# Designing a minibinder for a DUF4440 protein, mutant by mutant

How does a small protein engage a surface where oily side chains sit right beside charged ones? Burying the oily groups is favorable, but burying a charge strips away its water, a cost that a polar partner must repay. A site on a bacterial DUF4440 domain-containing protein poses this problem to a 72-residue minibinder. All structures and outcomes here are computed predictions, not laboratory measurements.

Target sequence: MTRSEDERAIDAVVHAFFQAFGNKGGVRPDLDALRALFLAEGVIIKTCGEPPTIYDLRSFIEPREKLLTSGELVDFSEEEVSARTDLFGNIAQRFCVYRKSGLLSGQRFEARGTKSIQLVKTPAGWKISAVAWDDEREGLSVPPAQDVPRRSL

Starting binder: GDDDEERTIKAIVTDTDGKKREVDIEAEIDEDADDDDEEAAVVQYAKNYAFKQKGKVKKDKNGIYHVTVVDF

A model of the two together, with the target as the first chain:
Amino acid sequence: MTRSEDERAIDAVVHAFFQAFGNKGGVRPDLDALRALFLAEGVIIKTCGEPPTIYDLRSFIEPREKLLTSGELVDFSEEEVSARTDLFGNIAQRFCVYRKSGLLSGQRFEARGTKSIQLVKTPAGWKISAVAWDDEREGLSVPPAQDVPRRSL
Amino acid sequence: GDDDEERTIKAIVTDTDGKKREVDIEAEIDEDADDDDEEAAVVQYAKNYAFKQKGKVKKDKNGIYHVTVVDF
């Protein structure tokens, strides 16, 4: 009936997704937490100016956990900047602008991109079925958050 | 100006999966260019392929640049 329960649950899943990568202040990343957010069969798809790479959770997590715990990438975080969520019954799609920052081998960086997040509601709650993402590069900029109109049905 | 030369710069780009790609960067660089100018060309190449990645580049003993990208 209201947007509040399902939309709050989806917000929480997506927030937890972005928080899983953080290692600021010596906090250990919690990439195993992603497993609870995804369907077991969930996929993650990197595009980023290259032919797509399709991961399952294990193949996504292992190399990223290594990078985040090796001391090479520190003070890292990702956060959602803006988002639009379309929801109908037990399916949802979230298209978001996100920002990441950190210290990579002694060099500070900051980058932005978009993630397209498909979700389904299961007996265990809302779960991510797929994430695909792309990042800003020459000739490709994230959309302005406030100028994206909400489509009404 | 007329002192620019085309230079092939070799680089290895390592993505977060640990996959390495060898790339040749064709760049117009001042013939008086120092190592900082070559590093700038490698960084620009990484932006085109590594998605606004900013990182430290290192030149190895064989003259090959190494770039690491954060893709997640």

At the start, binder residues D15, D17 and D71 form salt bridges with target K46, and the latter two also pair with target R64. The binder's V70 and F72 rest among target leucines and phenylalanines. Each mutant is compared with the reference, the best design so far.

## 1. What does K52I do in the binder's helix?

K52I ranks about level with the start and is not kept. The lysine lies against target E136, whereas isoleucine meets target F109. Binder K54 gains a salt bridge to target E72, but binder V70 loses several contacts, so the changes may cancel.

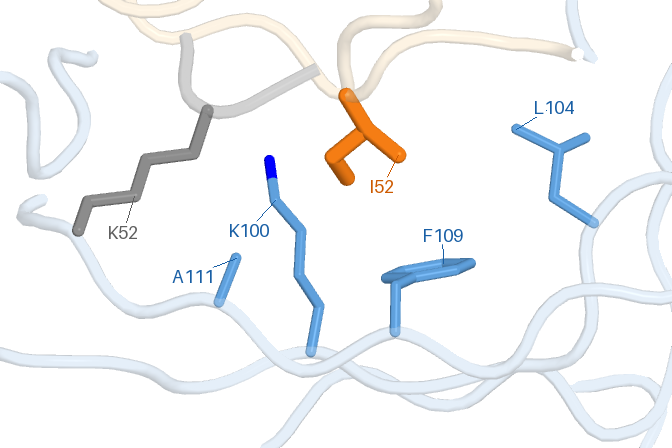
K52I with the old binder laid onto the new pose: old side chain gray, new orange, and target K100, L104, F109 and A111 blue. Only one of the repeated predictions is pictured each time, with dashes for its possible hydrogen bonds; the text follows the consensus of the predictions, so the two can differ.

## 2. How do D17F and K52R fare together?

The pair ranks lower and is dropped. In the reference, binder loop residue D17 pairs with target K46 and R64 and hydrogen-bonds to target Y55. Phenylalanine cannot make those bonds, a plausible cost, but neither new residue is placed reliably and their effects cannot be separated.

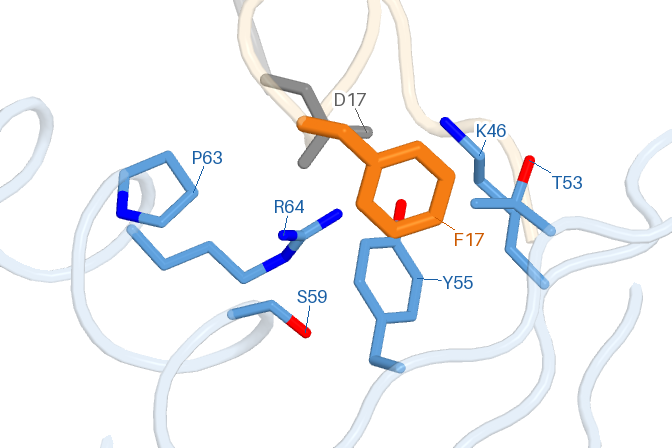
D17F, with the mutant laid onto the earlier design's pose, beside target K46, Y55 and R64.

## 3. What about K52N in the helix?

K52N leaves predicted affinity essentially unchanged, so the start remains the reference. Asparagine touches target A111 instead of E136. Together with the isoleucine result, this suggests that binder position 52 does not need its charge.

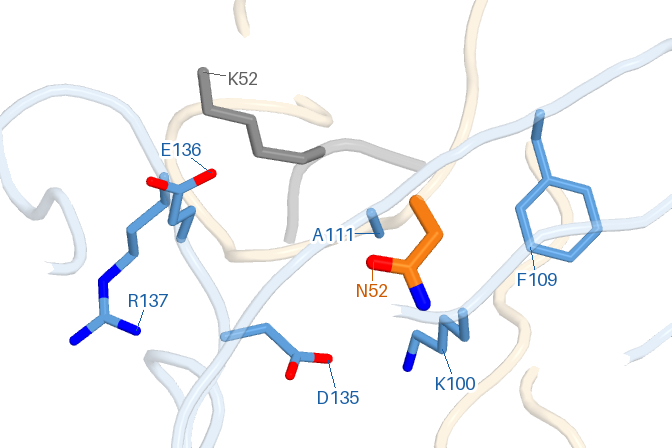
K52N among target F109, A111 and E136.

## 4. What happens with K56S in the third strand?

K56S scores above the start and becomes the reference. Serine keeps the lysine's contact with target Q107 and adds target L104, while binder V57 gains a backbone hydrogen bond to Q107. Removing the long, charged side chain may help this strand settle against the target.

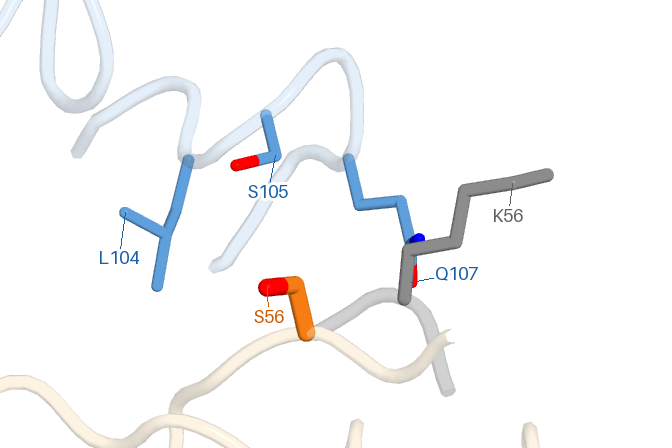
K56S beside target L104, S105 and Q107.

## 5. What comes of combining F51K and F72M?

Predicted affinity increases, and both mutations are carried forward. Binder helix position 51 goes from grazing target R108 to having no stable partner. At the binder's C-terminus, flexible methionine keeps contact with target F21, R64, L68 and F76, loses F60 and adds a backbone hydrogen bond to Y98. Either mutation could be responsible.

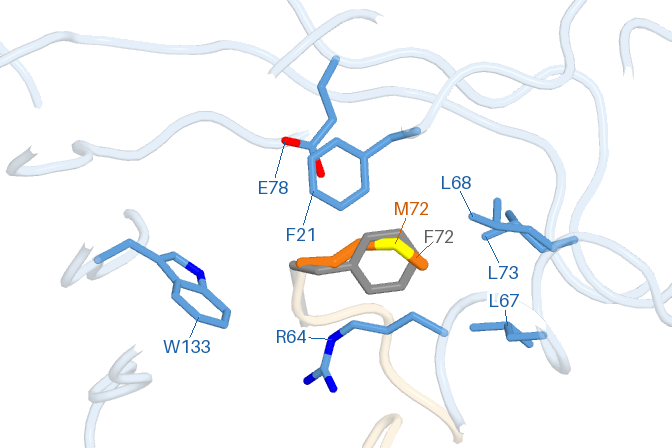
F72M among target F21, R64, L68 and W133.

## 6. How does S56H compare?

S56H scores about the same as the reference, so serine stays. Histidine touches target L104 and S105 rather than L104 and Q107, and the backbone hydrogen bond to Q107 shifts from binder V57 to G55. Small size alone therefore seems not to explain serine's advantage over lysine.

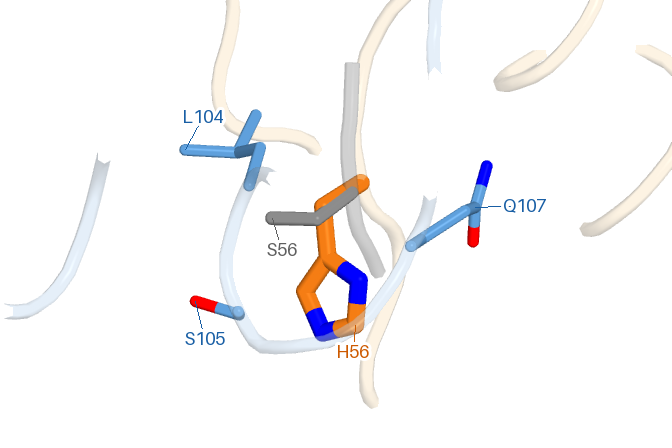
S56H next to target L104, S105 and Q107.

## 7. Where do D15N and S56K leave the design?

This mutant ranks far lower and is discarded. In the binder's first strand, neutral N15 loses the salt bridge to target K46. The restored K56 hydrogen-bonds to target S105, but binder V57 loses its backbone bond to target Q107. Both mutations may contribute.

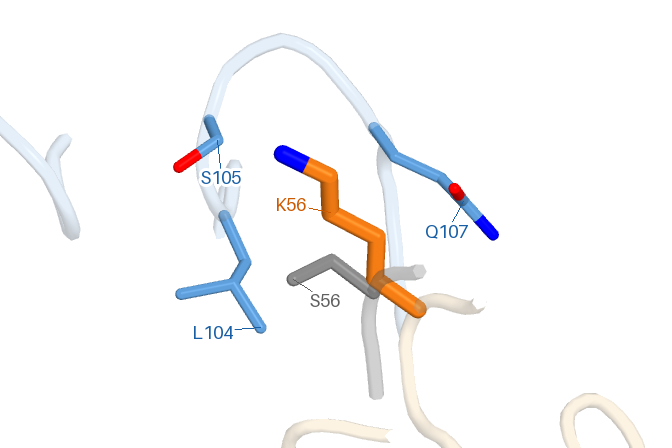
S56K with target L104, S105 and Q107.

## 8. What is the effect of R21H with V57H?

Together they are predicted to impair binding, and neither is kept. In the binder's second strand, R21 forms a salt bridge with target E50, which the shorter, mostly neutral histidine only brushes. In the third strand, H57 retains the backbone bond to target Q107 and adds another hydrogen bond, apparently too little compensation.

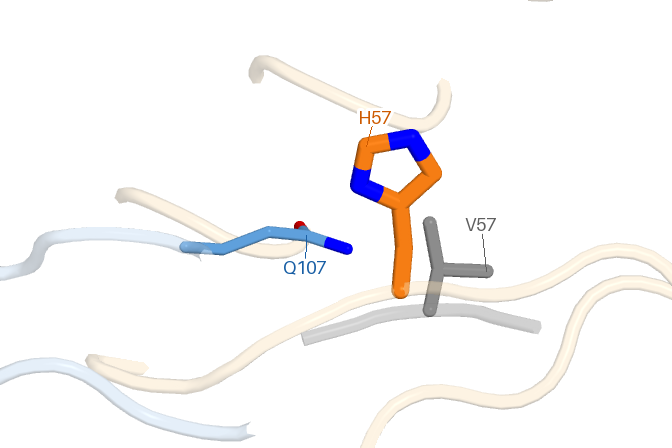
V57H beside target Q107.

## 9. What does D17F do alone?

D17F scores far below the reference and is rejected. The phenylalanine cannot be placed with confidence, so its contacts are unknown. The likely cost is the missing carboxylate, which serves target K46, R64 and Y55 at once.

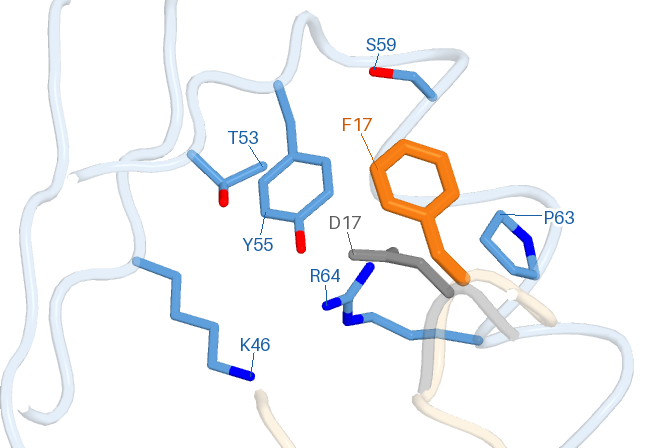
D17F near target K46, Y55 and R64.

## 10. How does the C-terminal loop respond to V70Q?

V70Q is expected to reduce affinity, so valine stays. Valine nestles against target L73, F76, L104 and F109. Glutamine hydrogen-bonds to target K100 but gives up L73 and F76, suggesting that a polar amide suits this oily patch poorly.

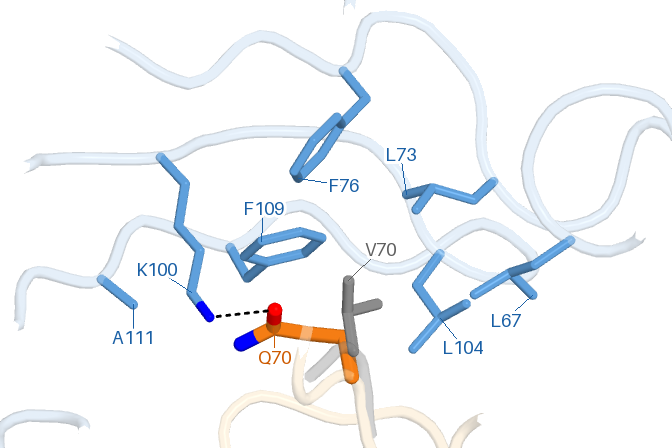
V70Q among target L73, F76, K100 and F109.

## 11. What follows from K54V plus M72F?

Predicted affinity decreases sharply, and the reference stands. Binder loop position 54 loses its contact with target A111, and binder S56 loses target L104 and Q107. Yet binder F72 reaches more of the target than methionine does, adding L67, L73 and W133. Extra contacts are no guarantee, and neither mutation can be singled out.

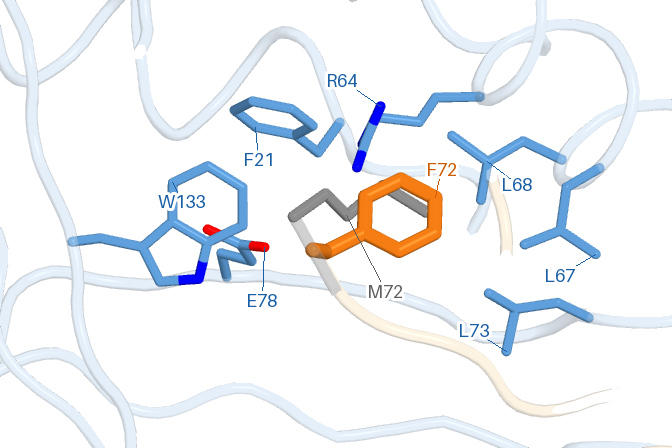
M72F surrounded by target F21, L67, L68, L73 and W133.

## 12. How do V70Q's relative V70Y and its neighbor D71Q fare?

The V70Y and D71Q double mutant ranks much lower and is set aside. Neither new loop residue has a dependable modelled position. Tyrosine may crowd the valine's hydrophobic niche, and glutamine lacks the charge that pairs binder D71 with target K46 and R64.

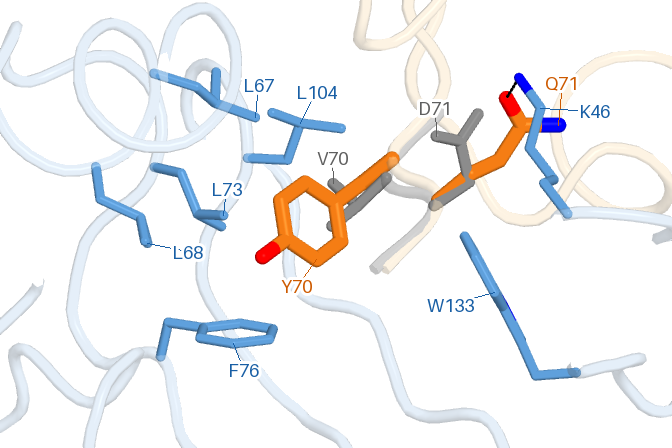
V70Y and D71Q with target K46, L73, F76 and L104.

## 13. What happens with V43S and K54G?

The pair is predicted to improve binding and becomes the reference. Binder helix position 43 has no lasting target contact before or after. Glycine at 54 only skims target A111, which the lysine rests against, but binder Q53 gains a backbone hydrogen bond to target K100. Binder M72 switches its backbone bonding from target Y98 and K100 to K115. Glycine's flexibility may permit this rearrangement, though V43S could also contribute.

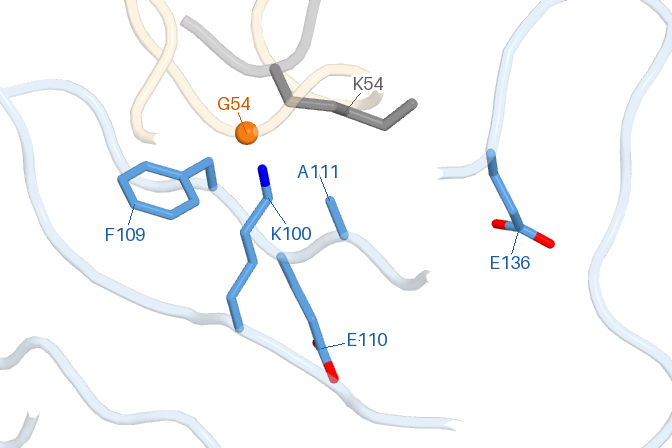
K54G near target K100, F109 and A111.

## 14. What does G54H do in that loop?

G54H ranks lower, and glycine is retained. Histidine contacts target A111 and hydrogen-bonds to the backbone of target E110 and E136. However, the backbone bonds from binder Q53 to target K100 and from binder M72 to target K115 disappear, which may outweigh the gains.

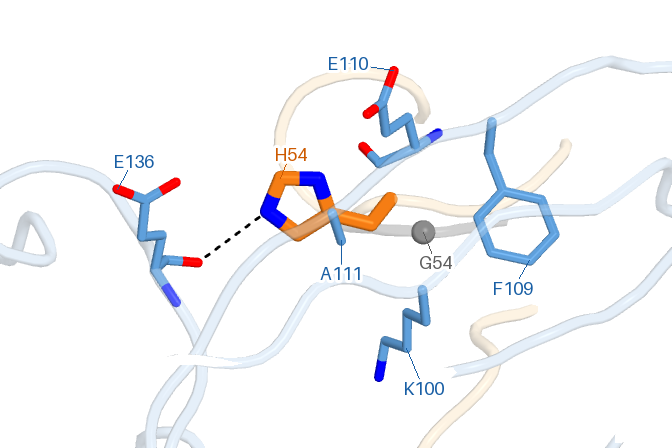
G54H beside target E110, A111 and E136.

## 15. And G55H, next door in the third strand?

G55H is expected to reduce affinity greatly and is not adopted. Glycine lightly touches target L104, Q107 and F109. Histidine presses against F109, and binder Q53 again loses its bond to target K100, perhaps because the ring displaces the nearby backbone.

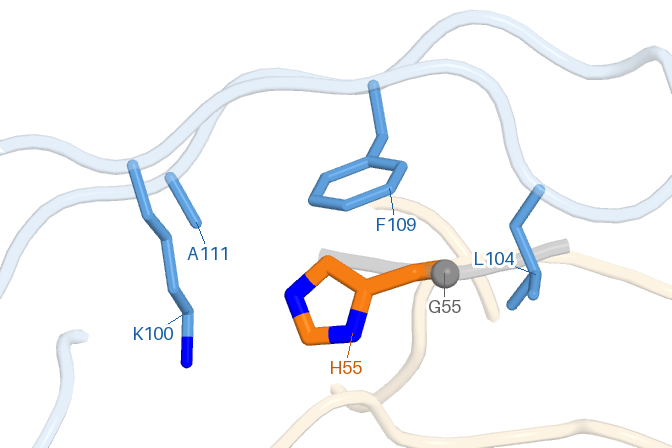
G55H among target K100, L104 and F109.

## 16. How does D71E affect the C-terminal loop?

D71E makes no clear difference to the ranking, so aspartate stays. The longer glutamate keeps the salt bridge to target K46 and the backbone bond to target R64, but loses the R64 salt bridge. That bridge seems dispensable while an acid remains here.

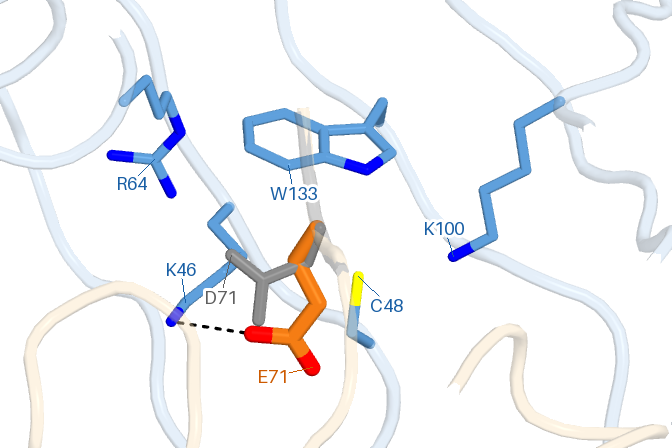
D71E with target K46, R64 and K100.

## 17. What does G54I do at loop position 54?

G54I scores far below the reference and is dropped. Isoleucine lies against target K100, F109, A111 and D135, where glycine makes little contact. As with histidine, binder Q53 and M72 lose their respective bonds to target K100 and K115, suggesting that backbone geometry matters more here than added packing.

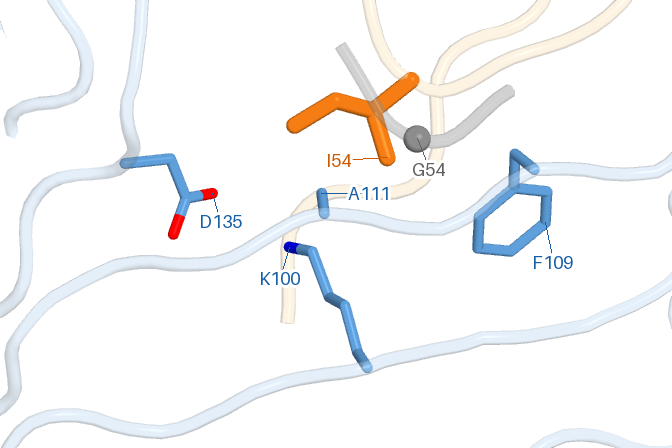
G54I among target K100, F109, A111 and D135.

## What does this target want from a binder?

The best design is mutant 13, which carries V43S, F51K, K54G, K56S and F72M. It ranks far above the start, and its interface is predicted with confidence.

Final binder: GDDDEERTIKAIVTDTDGKKREVDIEAEIDEDADDDDEEAAVSQYAKNYAKKQGGSVKKDKNGIYHVTVVDM

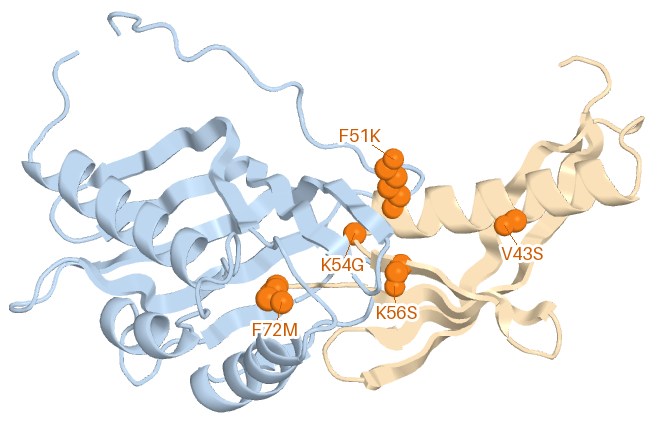
The final complex, with the target pale blue, the binder pale orange and side chains that differ from the start as orange spheres.

The predictions favor acids at binder positions 15, 17 and 71, facing the basic patch of target K46 and R64. The evidence is most direct for D17, while position 71 accepts either acid. Binder R21 complements target E50, although it, like D15, is only changed in a double mutant.

Against the target's leucines and phenylalanines, the predictions favor hydrophobic binder side chains: valine at 70 and, on evidence from paired mutations, methionine at 72. They also favor glycines at binder 54 and 55 and serine or histidine at 56, a stretch whose backbone and immediate neighbors meet target K100 and Q107. Binder position 52 appears tolerant.

The changes to avoid, by these predictions, are neutralizing the interface acids, putting a polar side chain at 70, and adding bulk at 54 or 55, even when that bulk makes new contacts.